Student: A tryptophan sits on a strand at this site, beside a stretch of helix. What protein is it in?

Tutor: A SnoaL-like domain-containing protein from Bacillota, possibly just one domain of it. Every structure and outcome here is computed, with no measurements behind it.

Student: The target sequence is: MNATHKQIVEAYFTGWISQNKQQILDTLREDVYIEECYGPCYSGKKQITTWLDNWFKRGEVLSWNITEEWFDQKKDTYMCKWQFECLYKEEKGRFDGMSIIIFANNQIKTIEEFQTTAKHEYPY

The starting minibinder is: SAIEEFREFMRQILELAKNAKTEEDKKKANELVAQMFSFGFRQFQQNPNNKELFREFAKLVEELLEEVRKYFPDDKMVRVLEGFLRFLRSIVAD

Here is the predicted structure of the unmutated complex.
């Protein structure tokens, strides 16, 4: 199996960084479902397009770096941990997270995002 | 050819970068970088196994990145080109 899944996910993230809506949409199936770590959900490319239009009016993704990855071939599922940085409504956002990304026919069918704080400290 | 189209993107991006006076000029250059990325991705979708092509694209993006850093070292364009280079290198990795 070639590394197509990772390459498609990197194209998706880079599309956000470059504000390239068409590149983002090209990685997605028509029947895509995306669940943001904040709770909002989007079904289909029409809702995704609206989301991208609105998001880019308010913000810019500065970086989105994959730090660890896994692949479940039987479920056609790519999983990755990442670090994320953005400007949104003129405030800097920075957090770590992960995505569970299900593919179908080398296109993203489902993304579920989870976030955690960027700052991890021993309390003791 | 795909190489010739890629080089034309690079030529236009560099011309805009060298002559940039306003934020709108920088925005136009960034839009061309995004179009160049989309062109490269479409080539990948059509022929994912054409590693020779993507090796050449990677060389060209490295050259463009080196030149862009001279003019706009802190611009978003650098981050986007670095991401593009990572994408291309992942395609041709052994």
């Amino acid at each position: 199996m070639n590394a197509t899944h990772k390459q498609i996910v990197e194209a998706y993230f880079t599309g956000w960084i470059s504000q390239n809506k068409q590149q983002i949409l090209d990685t997605l199936r028509e029947d895509v479902y995306i669940e943001e770590c904040y709770g909002p959900c989007y079904s289909g490319k029409k809702q995704i397009t609206t989301w991208l239009d609105n998001w880019f009016k308010r913000g810019e993704v500065l970086s989105w770096n994959i730090t660890e990855e896994w692949f479940d071939q039987k479920k056609d599922t790519y999983m990755c941990k990442w670090q994320f940085e953005c400007l949104y409504k003129e405030e800097k956002g920075r957090f770590d997270g992960m995505s569970i990304i299900i593919f179908a026919n080398n296109q993203i069918k489902t993304i579920e995002e989870f976030q955690t704080t960027a700052k991890h400290e021993y309390p003791y | 050819s795909a190489i010739e189209e890629f080089r034309e993107f690079m030529r236009q991006i560099l011309e805009l970068a060298k002559n940039a006076k306003t934020e709108e000029d920088k925005k136009k250059a960034n839009e061309l970088v995004a179009q160049m990325f989309s062109f490269g991705f479409r080539q990948f979708q059509q022929n994912p196994n054409n590693k020779e092509l993507f090796r050449e694209f990677a060389k060209l993006v490295e050259e463009l990145l080196e030149e862009v850093r001279k003019y706009f070292p802190d611009d978003k364009m650098v981050r986007v080109l670095e991401g593009f280079l990572r994408f291309l290198r992942s395609i041709v990795a052994d």

How do they meet?

Tutor: Binder helices 2 and 4 lie against the target's first helix and its neighbors. Each step edits the binder and is compared with the incumbent, the best design so far.

Student: We begin with Ser38 to Pro, Phe41 to Tyr, Phe44 to Leu and Arg86 to Met. On the target, Ser38 hydrogen-bonds to Asn20, Phe41 rests on Ala11, Asp26 and Thr27, Phe44 covers Thr4 and Gln7, and Arg86 grazes Glu10 and Asn65.

Tutor: The variant ranks lower, with no reliable pose. Proline may distort helix 2, but the edits cannot be separated.

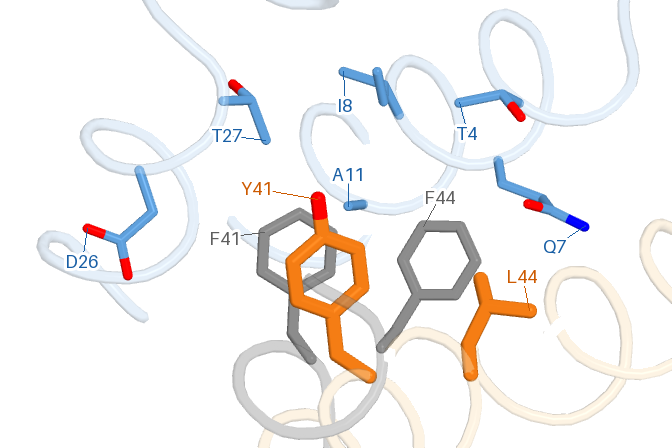
Phe41 to Tyr and Phe44 to Leu near target Thr4, Gln7, Ala11 and Thr27, with old side chains gray, new ones orange and target residues blue. Here and below, any dashes link polar atoms that lie close in one sampled model; the text follows the consensus of the predictions, so the two can differ.

Student: What about Phe41 to Leu, with Ile91 to Val? Ile91, in helix 4, leans on target Gln7.

Tutor: This is expected to hurt, and the placement is uncertain. Both side chains shrink, perhaps leaving gaps.

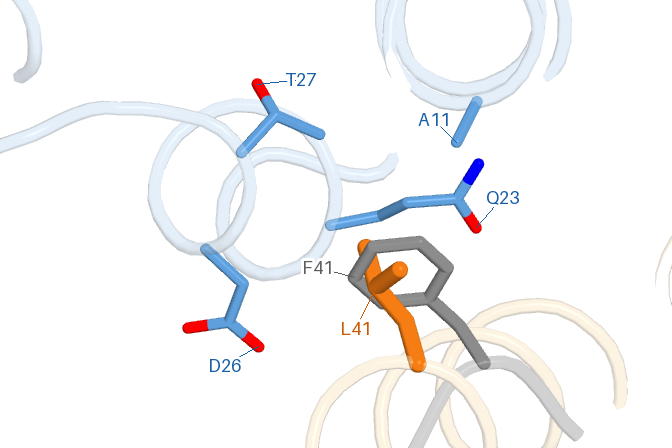
Phe41 to Leu near target Ala11, Gln23, Asp26 and Thr27.

Student: Next come Phe41 to Lys, Phe44 to His, Lys76 to Met and Phe87 to Tyr. In helix 4, Lys76 skims target Ile17, Gln19 and Glu60, while Phe87 lies against Gln7.

Tutor: The set underperforms in silico, without a trustworthy pose. Polar groups in place of greasy rings may be costly.

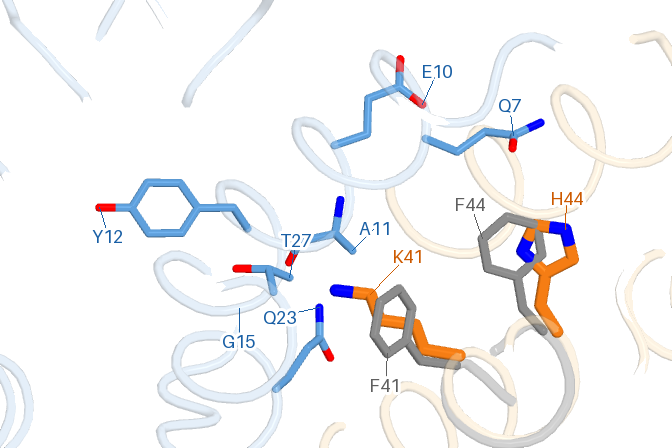
Phe41 to Lys and Phe44 to His, laid onto the incumbent's pose, near target Gln7, Ala11 and Thr27.

Student: And Lys76 to Arg, Gly83 to Glu, Phe84 to Leu and Ile91 to Met? Gly83 just reaches target Thr14, and Phe84 has no stable partner there.

Tutor: The predicted effect is negative. No dependable pose emerges to show why.

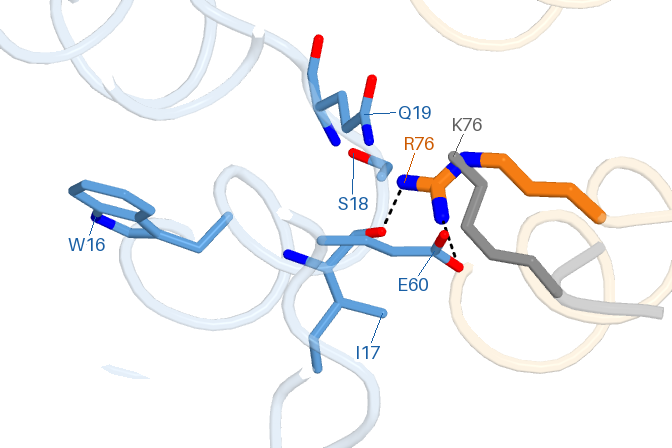
Lys76 to Arg near target Ile17, Gln19 and Glu60.

Student: Now Ala34 to His and Phe87 to Asn. Ala34, in helix 2, makes a backbone hydrogen bond with target Asn20.

Tutor: The pair ranks lower and is not placed with confidence, so the cause stays open.

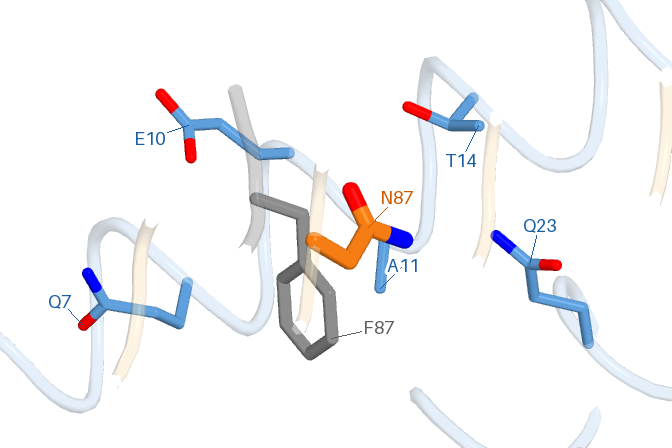
Phe87 to Asn near target Gln7, Glu10 and Ala11.

Student: Take Gly83 to Tyr alone, at that faint contact with target Thr14.

Tutor: It ranks far higher and becomes the incumbent. The ring settles on target Ile17, and the tyrosine hydrogen-bonds to Asn65 and the backbone of the tryptophan, Trp64. Elsewhere, binder Pro48 meets target Thr4, Lys76 bonds to Gln19, and Ser90 to Glu10. Tyrosine probably fills empty space and reaches the strand, while also steadying the helix better than glycine.

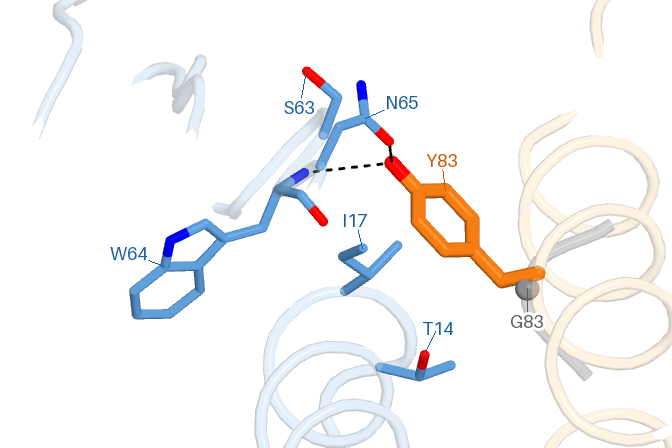
Gly83 to Tyr near target Thr14, Ile17, Trp64 and Asn65.

Student: What does Ala34 to Gly do, given its backbone bond to target Asn20?

Tutor: It is computed to be strongly unfavorable. That bond survives, while binder Pro48 leaves target Thr4 and other packing shifts. The contacts hardly explain the drop; glycine may loosen helix 2.

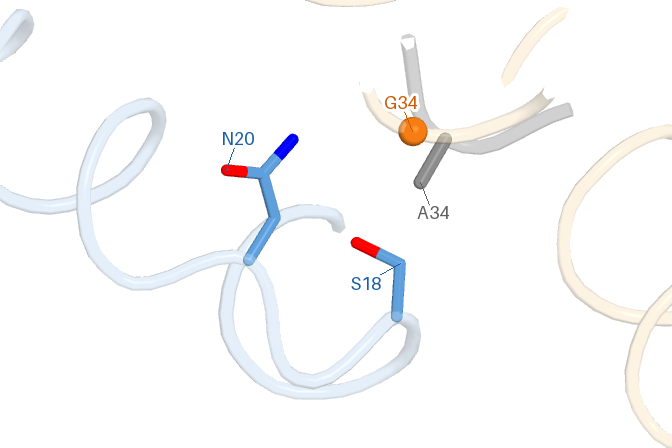
Ala34 to Gly near target Ser18 and Asn20.

Student: Consider Lys18 to Arg, Phe37 to Tyr, Phe41 to Tyr and Ser90 to Asp. Binder Lys18 is off the interface. Phe37 covers target Ala11, Thr14 and Gln23, Phe41 now touches Ile8, Ala11 and Thr27, and Ser90 bonds to Gln7 and Glu10.

Tutor: The ranking is about unchanged, so the incumbent stays. Tyr37 keeps the old packing, and Tyr41 loses target Ile8. Asp90 forms a salt bridge with target Lys6 but sits near the negative Glu10, so gains and costs may cancel.

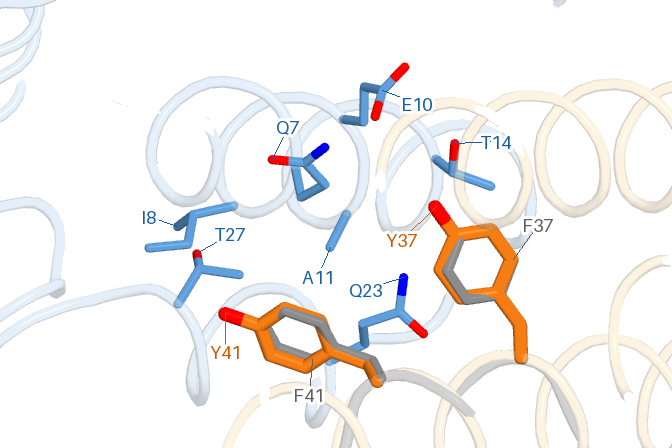
Phe41 to Tyr and Phe37 to Tyr near target Ile8, Ala11, Thr14, Gln23 and Thr27.

Student: And Phe41 to Arg by itself, over target Ile8, Ala11 and Thr27?

Tutor: It is expected to hurt badly, and no credible pose remains. This largely nonpolar patch probably accepts a ring much more readily than a charge.

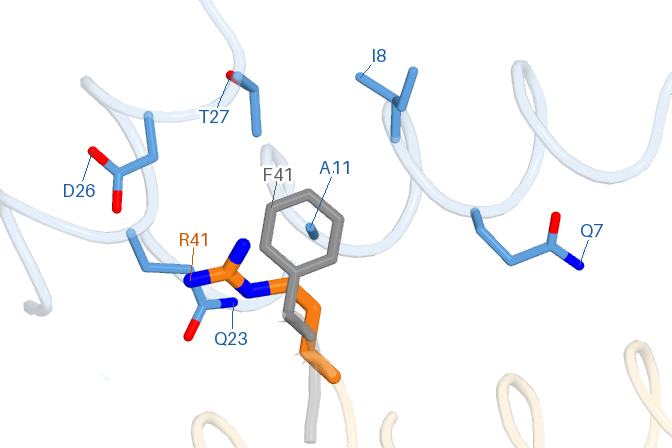
Phe41 to Arg near target Ile8, Ala11 and Thr27.

Student: How about Ala34 to Glu, beside target Asn20, with Phe87 to Tyr, on Gln7?

Tutor: They underperform in silico by a wide margin. Glu34 adds packing on target Ser18 and Tyr87 on Ala11, but binder Ser38 loses its bond to Gln23 and Phe41 loses Ile8. The larger side chains may nudge helix 2 out of place.

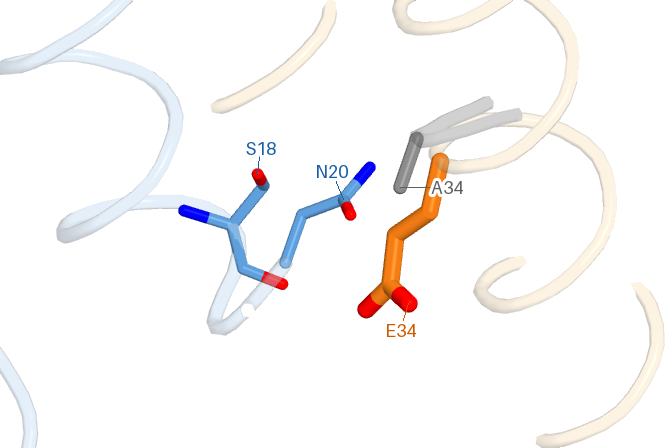
Ala34 to Glu near target Ser18 and Asn20.

Student: Then Phe37 to Tyr and Phe84 to Leu. The former sits on target Ala11, Thr14 and Gln23; the latter has no regular target contact.

Tutor: The predicted effect is positive, and both are carried forward. Tyr37 keeps the same partners and Leu84 gains none, while binder Pro48 and Lys76 let go of target Thr4 and Gln19. These contacts do not explain the gain.

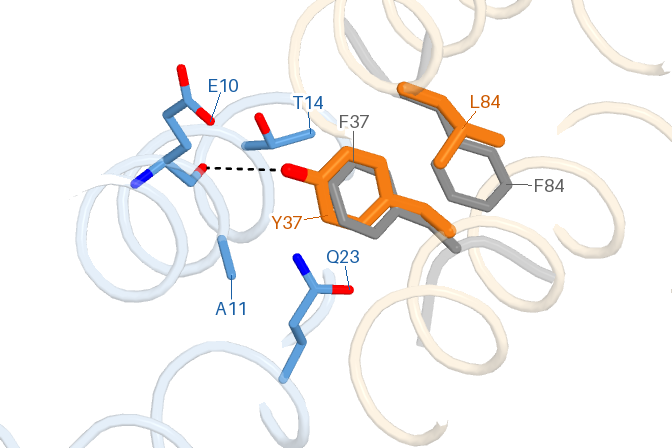
Phe37 to Tyr and Phe84 to Leu near target Ala11, Thr14 and Gln23.

Student: Now Phe41 to Pro, Phe87 to Met, Ser90 to Ala and Ile91 to Tyr. Phe41 covers the patch around target Ala11, and the others all touch Gln7.

Tutor: This ranks far lower, with no convincing pose. Proline removes a ring and may kink helix 2, though any of the edits could contribute.

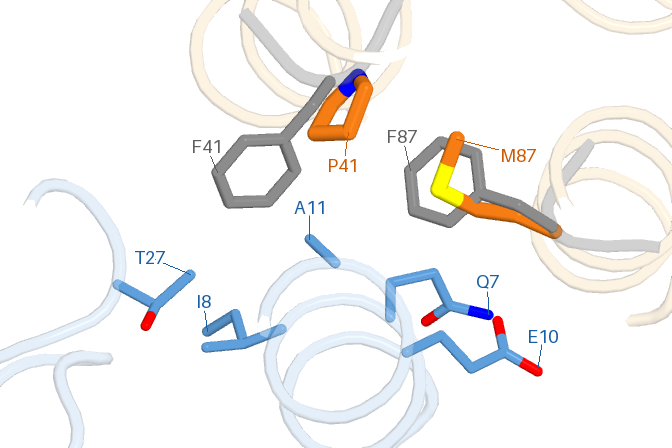
Phe41 to Pro and Phe87 to Met, laid onto the incumbent's pose, near target Gln7, Ile8, Ala11 and Thr27.

Student: What about Phe41 to Tyr, on that same patch, with Phe87 to Ser, at target Gln7?

Tutor: The predicted effect is roughly neutral, and neither is kept. Tyr41 lies on target Gln7 and Ala11, and Ser87 hydrogen-bonds to Gln7. Position 87 apparently can trade packing for a polar contact.

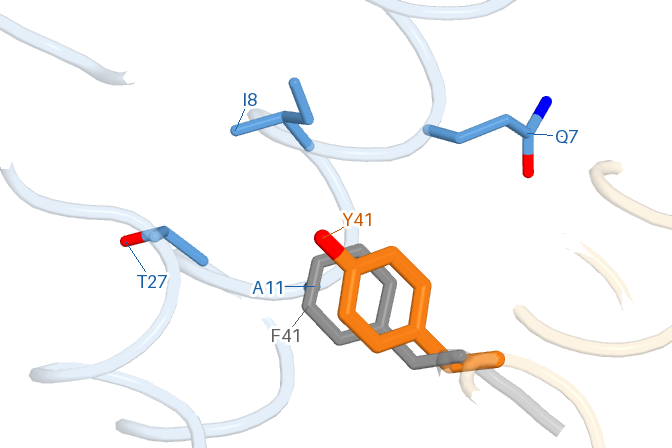
Phe41 to Tyr near target Gln7, Ile8, Ala11 and Thr27.

Student: And Tyr71 to Lys? It sits in helix 3, without lasting target contact.

Tutor: It is computed to be unfavorable. Lys71 also stays clear of the target, while binder Ser90 loses its bond to Glu10 and Lys76 picks up Ile17. The effect may run through the binder's own fold.

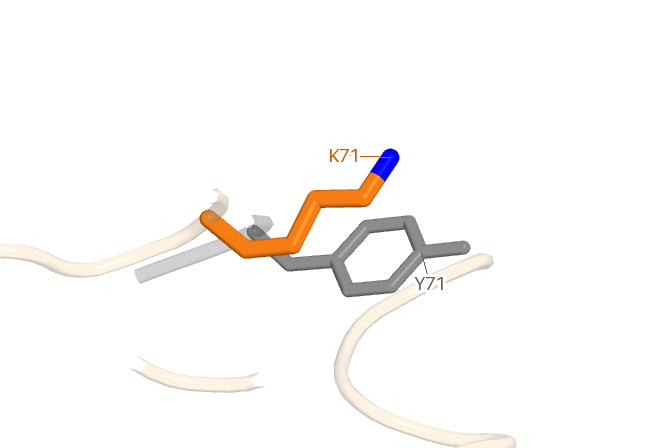
Tyr71 to Lys, with no target residue close enough to be drawn.

Student: Next are Phe44 to Tyr, Gln45 to Met, Phe87 to Ser and Ser90 to Asp. Phe44 covers target Thr4 and Gln7, Gln45 brushes Asp26, Phe87 rests on Gln7, and Ser90 bonds to Gln7 and Glu10.

Tutor: Together they outperform the incumbent in silico and replace it. Tyr44 keeps its packing and adds a hydrogen bond to target Thr4, and Met45 covers Thr4 and Ile8. Ser87 bonds to Gln7 through backbone and also to Glu10, while Asp90 pairs with Lys6, still close to Glu10. Greasy and polar groups each seem well matched, but no edit can take the credit alone.

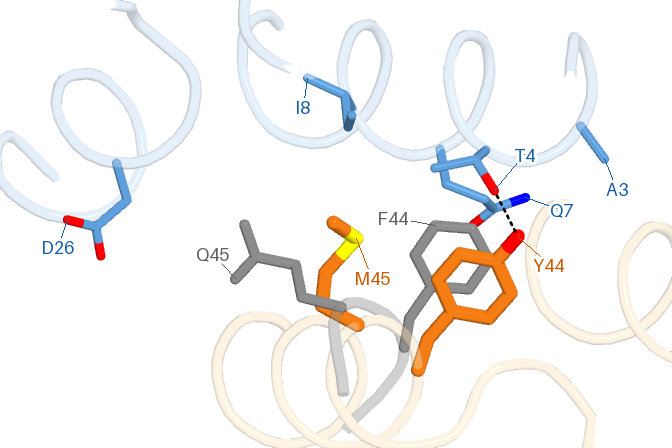
Phe44 to Tyr and Gln45 to Met near target Thr4, Gln7, Ile8 and Asp26.

Student: Consider Met10 to Ile, Tyr44 to Phe, Phe57 to Met and Tyr83 to Leu. Binder Met10 and Phe57 are off the interface, and Tyr44 bonds to target Thr4. Tyr83 now lies on target Glu10, Thr14, Ile17 and Trp64, bonding to the backbones of Trp64 and Ile66.

Tutor: It ranks about level, so the incumbent holds. Phe44 loses the hydrogen bond, Leu83 only skims target Thr14 and Ile17, and Asp90 loses its salt bridge. The contacts do not explain the tie; the edits away from the interface might compensate.

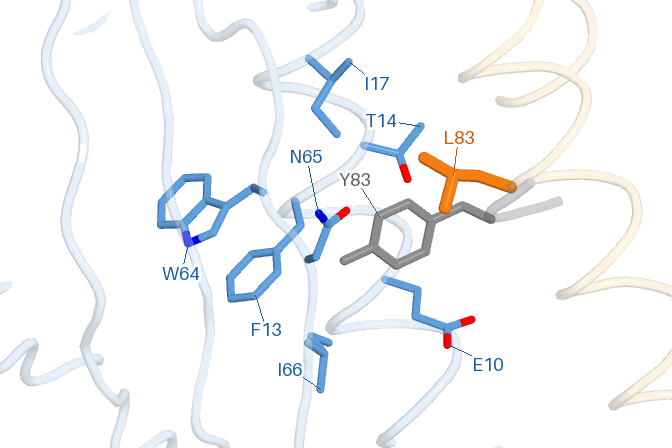
Tyr83 to Leu near target Thr14, Ile17, Trp64 and Ile66.

Student: What of Tyr83 to Phe alone, at those bonds to the target strand?

Tutor: That is expected to hurt. The ring still covers target Glu10, Thr14 and Ile17, but the Trp64 packing and the backbone bonds vanish. The hydroxyl seems useful, although the leucine variant suggests its loss can be offset.

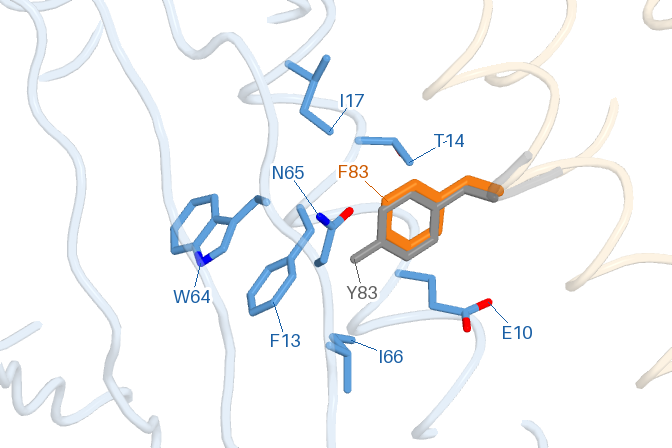
Tyr83 to Phe near target Glu10, Thr14, Ile17, Trp64 and Ile66.

Student: And Arg79 to Tyr? This helix 4 arginine now rests on target Ser63.

Tutor: It makes little predicted difference and is not kept. Tyr79 lies on target Ile17, Ser63 and Asn65, bonding to Asn65 and the Trp64 backbone. Binder Val80 loses Ile17 and Tyr83 loses its bond to Ile66, so the neighbors may be competing for one surface.

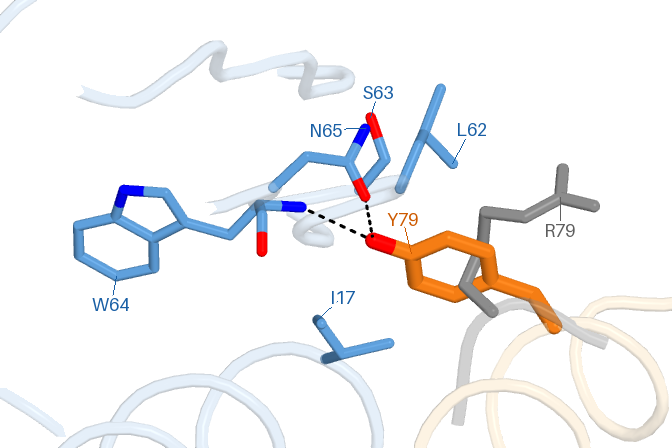
Arg79 to Tyr near target Ile17, Ser63, Trp64 and Asn65.

Student: Which design comes out on top?

Tutor: The one carrying Phe37 to Tyr, Phe44 to Tyr, Gln45 to Met, Gly83 to Tyr, Phe84 to Leu, Phe87 to Ser and Ser90 to Asp. It ranks far higher than the start, with a confidently predicted interface.

Its sequence is: SAIEEFREFMRQILELAKNAKTEEDKKKANELVAQMYSFGFRQYMQNPNNKELFREFAKLVEELLEEVRKYFPDDKMVRVLEYLLRSLRDIVAD

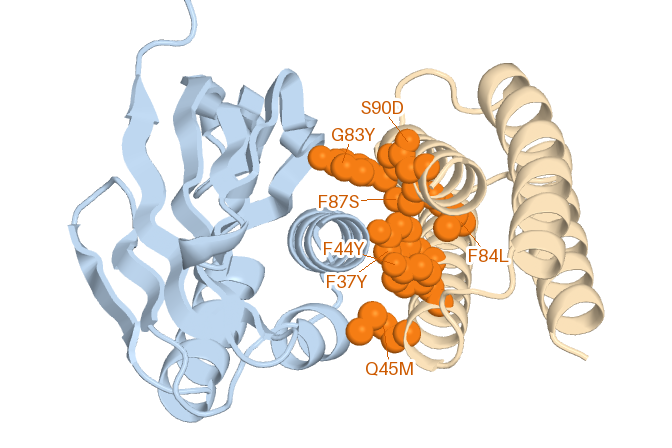
The whole final complex, with the target pale blue, the binder pale orange and side chains that differ from the start as orange spheres.

Student: So what does this target want from a binder?

Tutor: The predictions most clearly favor tyrosine at binder position 83, covering target Thr14 and Ile17 and bonding to the strand at Trp64 and Ile66. On helix 2, they favor aromatic rings at 37 and 41 around target Ala11, with Ser38 bonding to Asn20 and Gln23. As a group, they favor Tyr44 and Met45 over target Thr4 and Ile8, a small polar residue at 87 near Gln7 and Glu10, and an acid at 90 facing Lys6. Binder Lys76 pairs with target Glu60, Val80 covers Ile17, and Ile91 rests on Gln7.

They argue against a charge at binder position 41, glycine at 34 and lysine at 71. Less certainly, since those edits come with others, they disfavor larger residues at 34 and prolines in helix 2.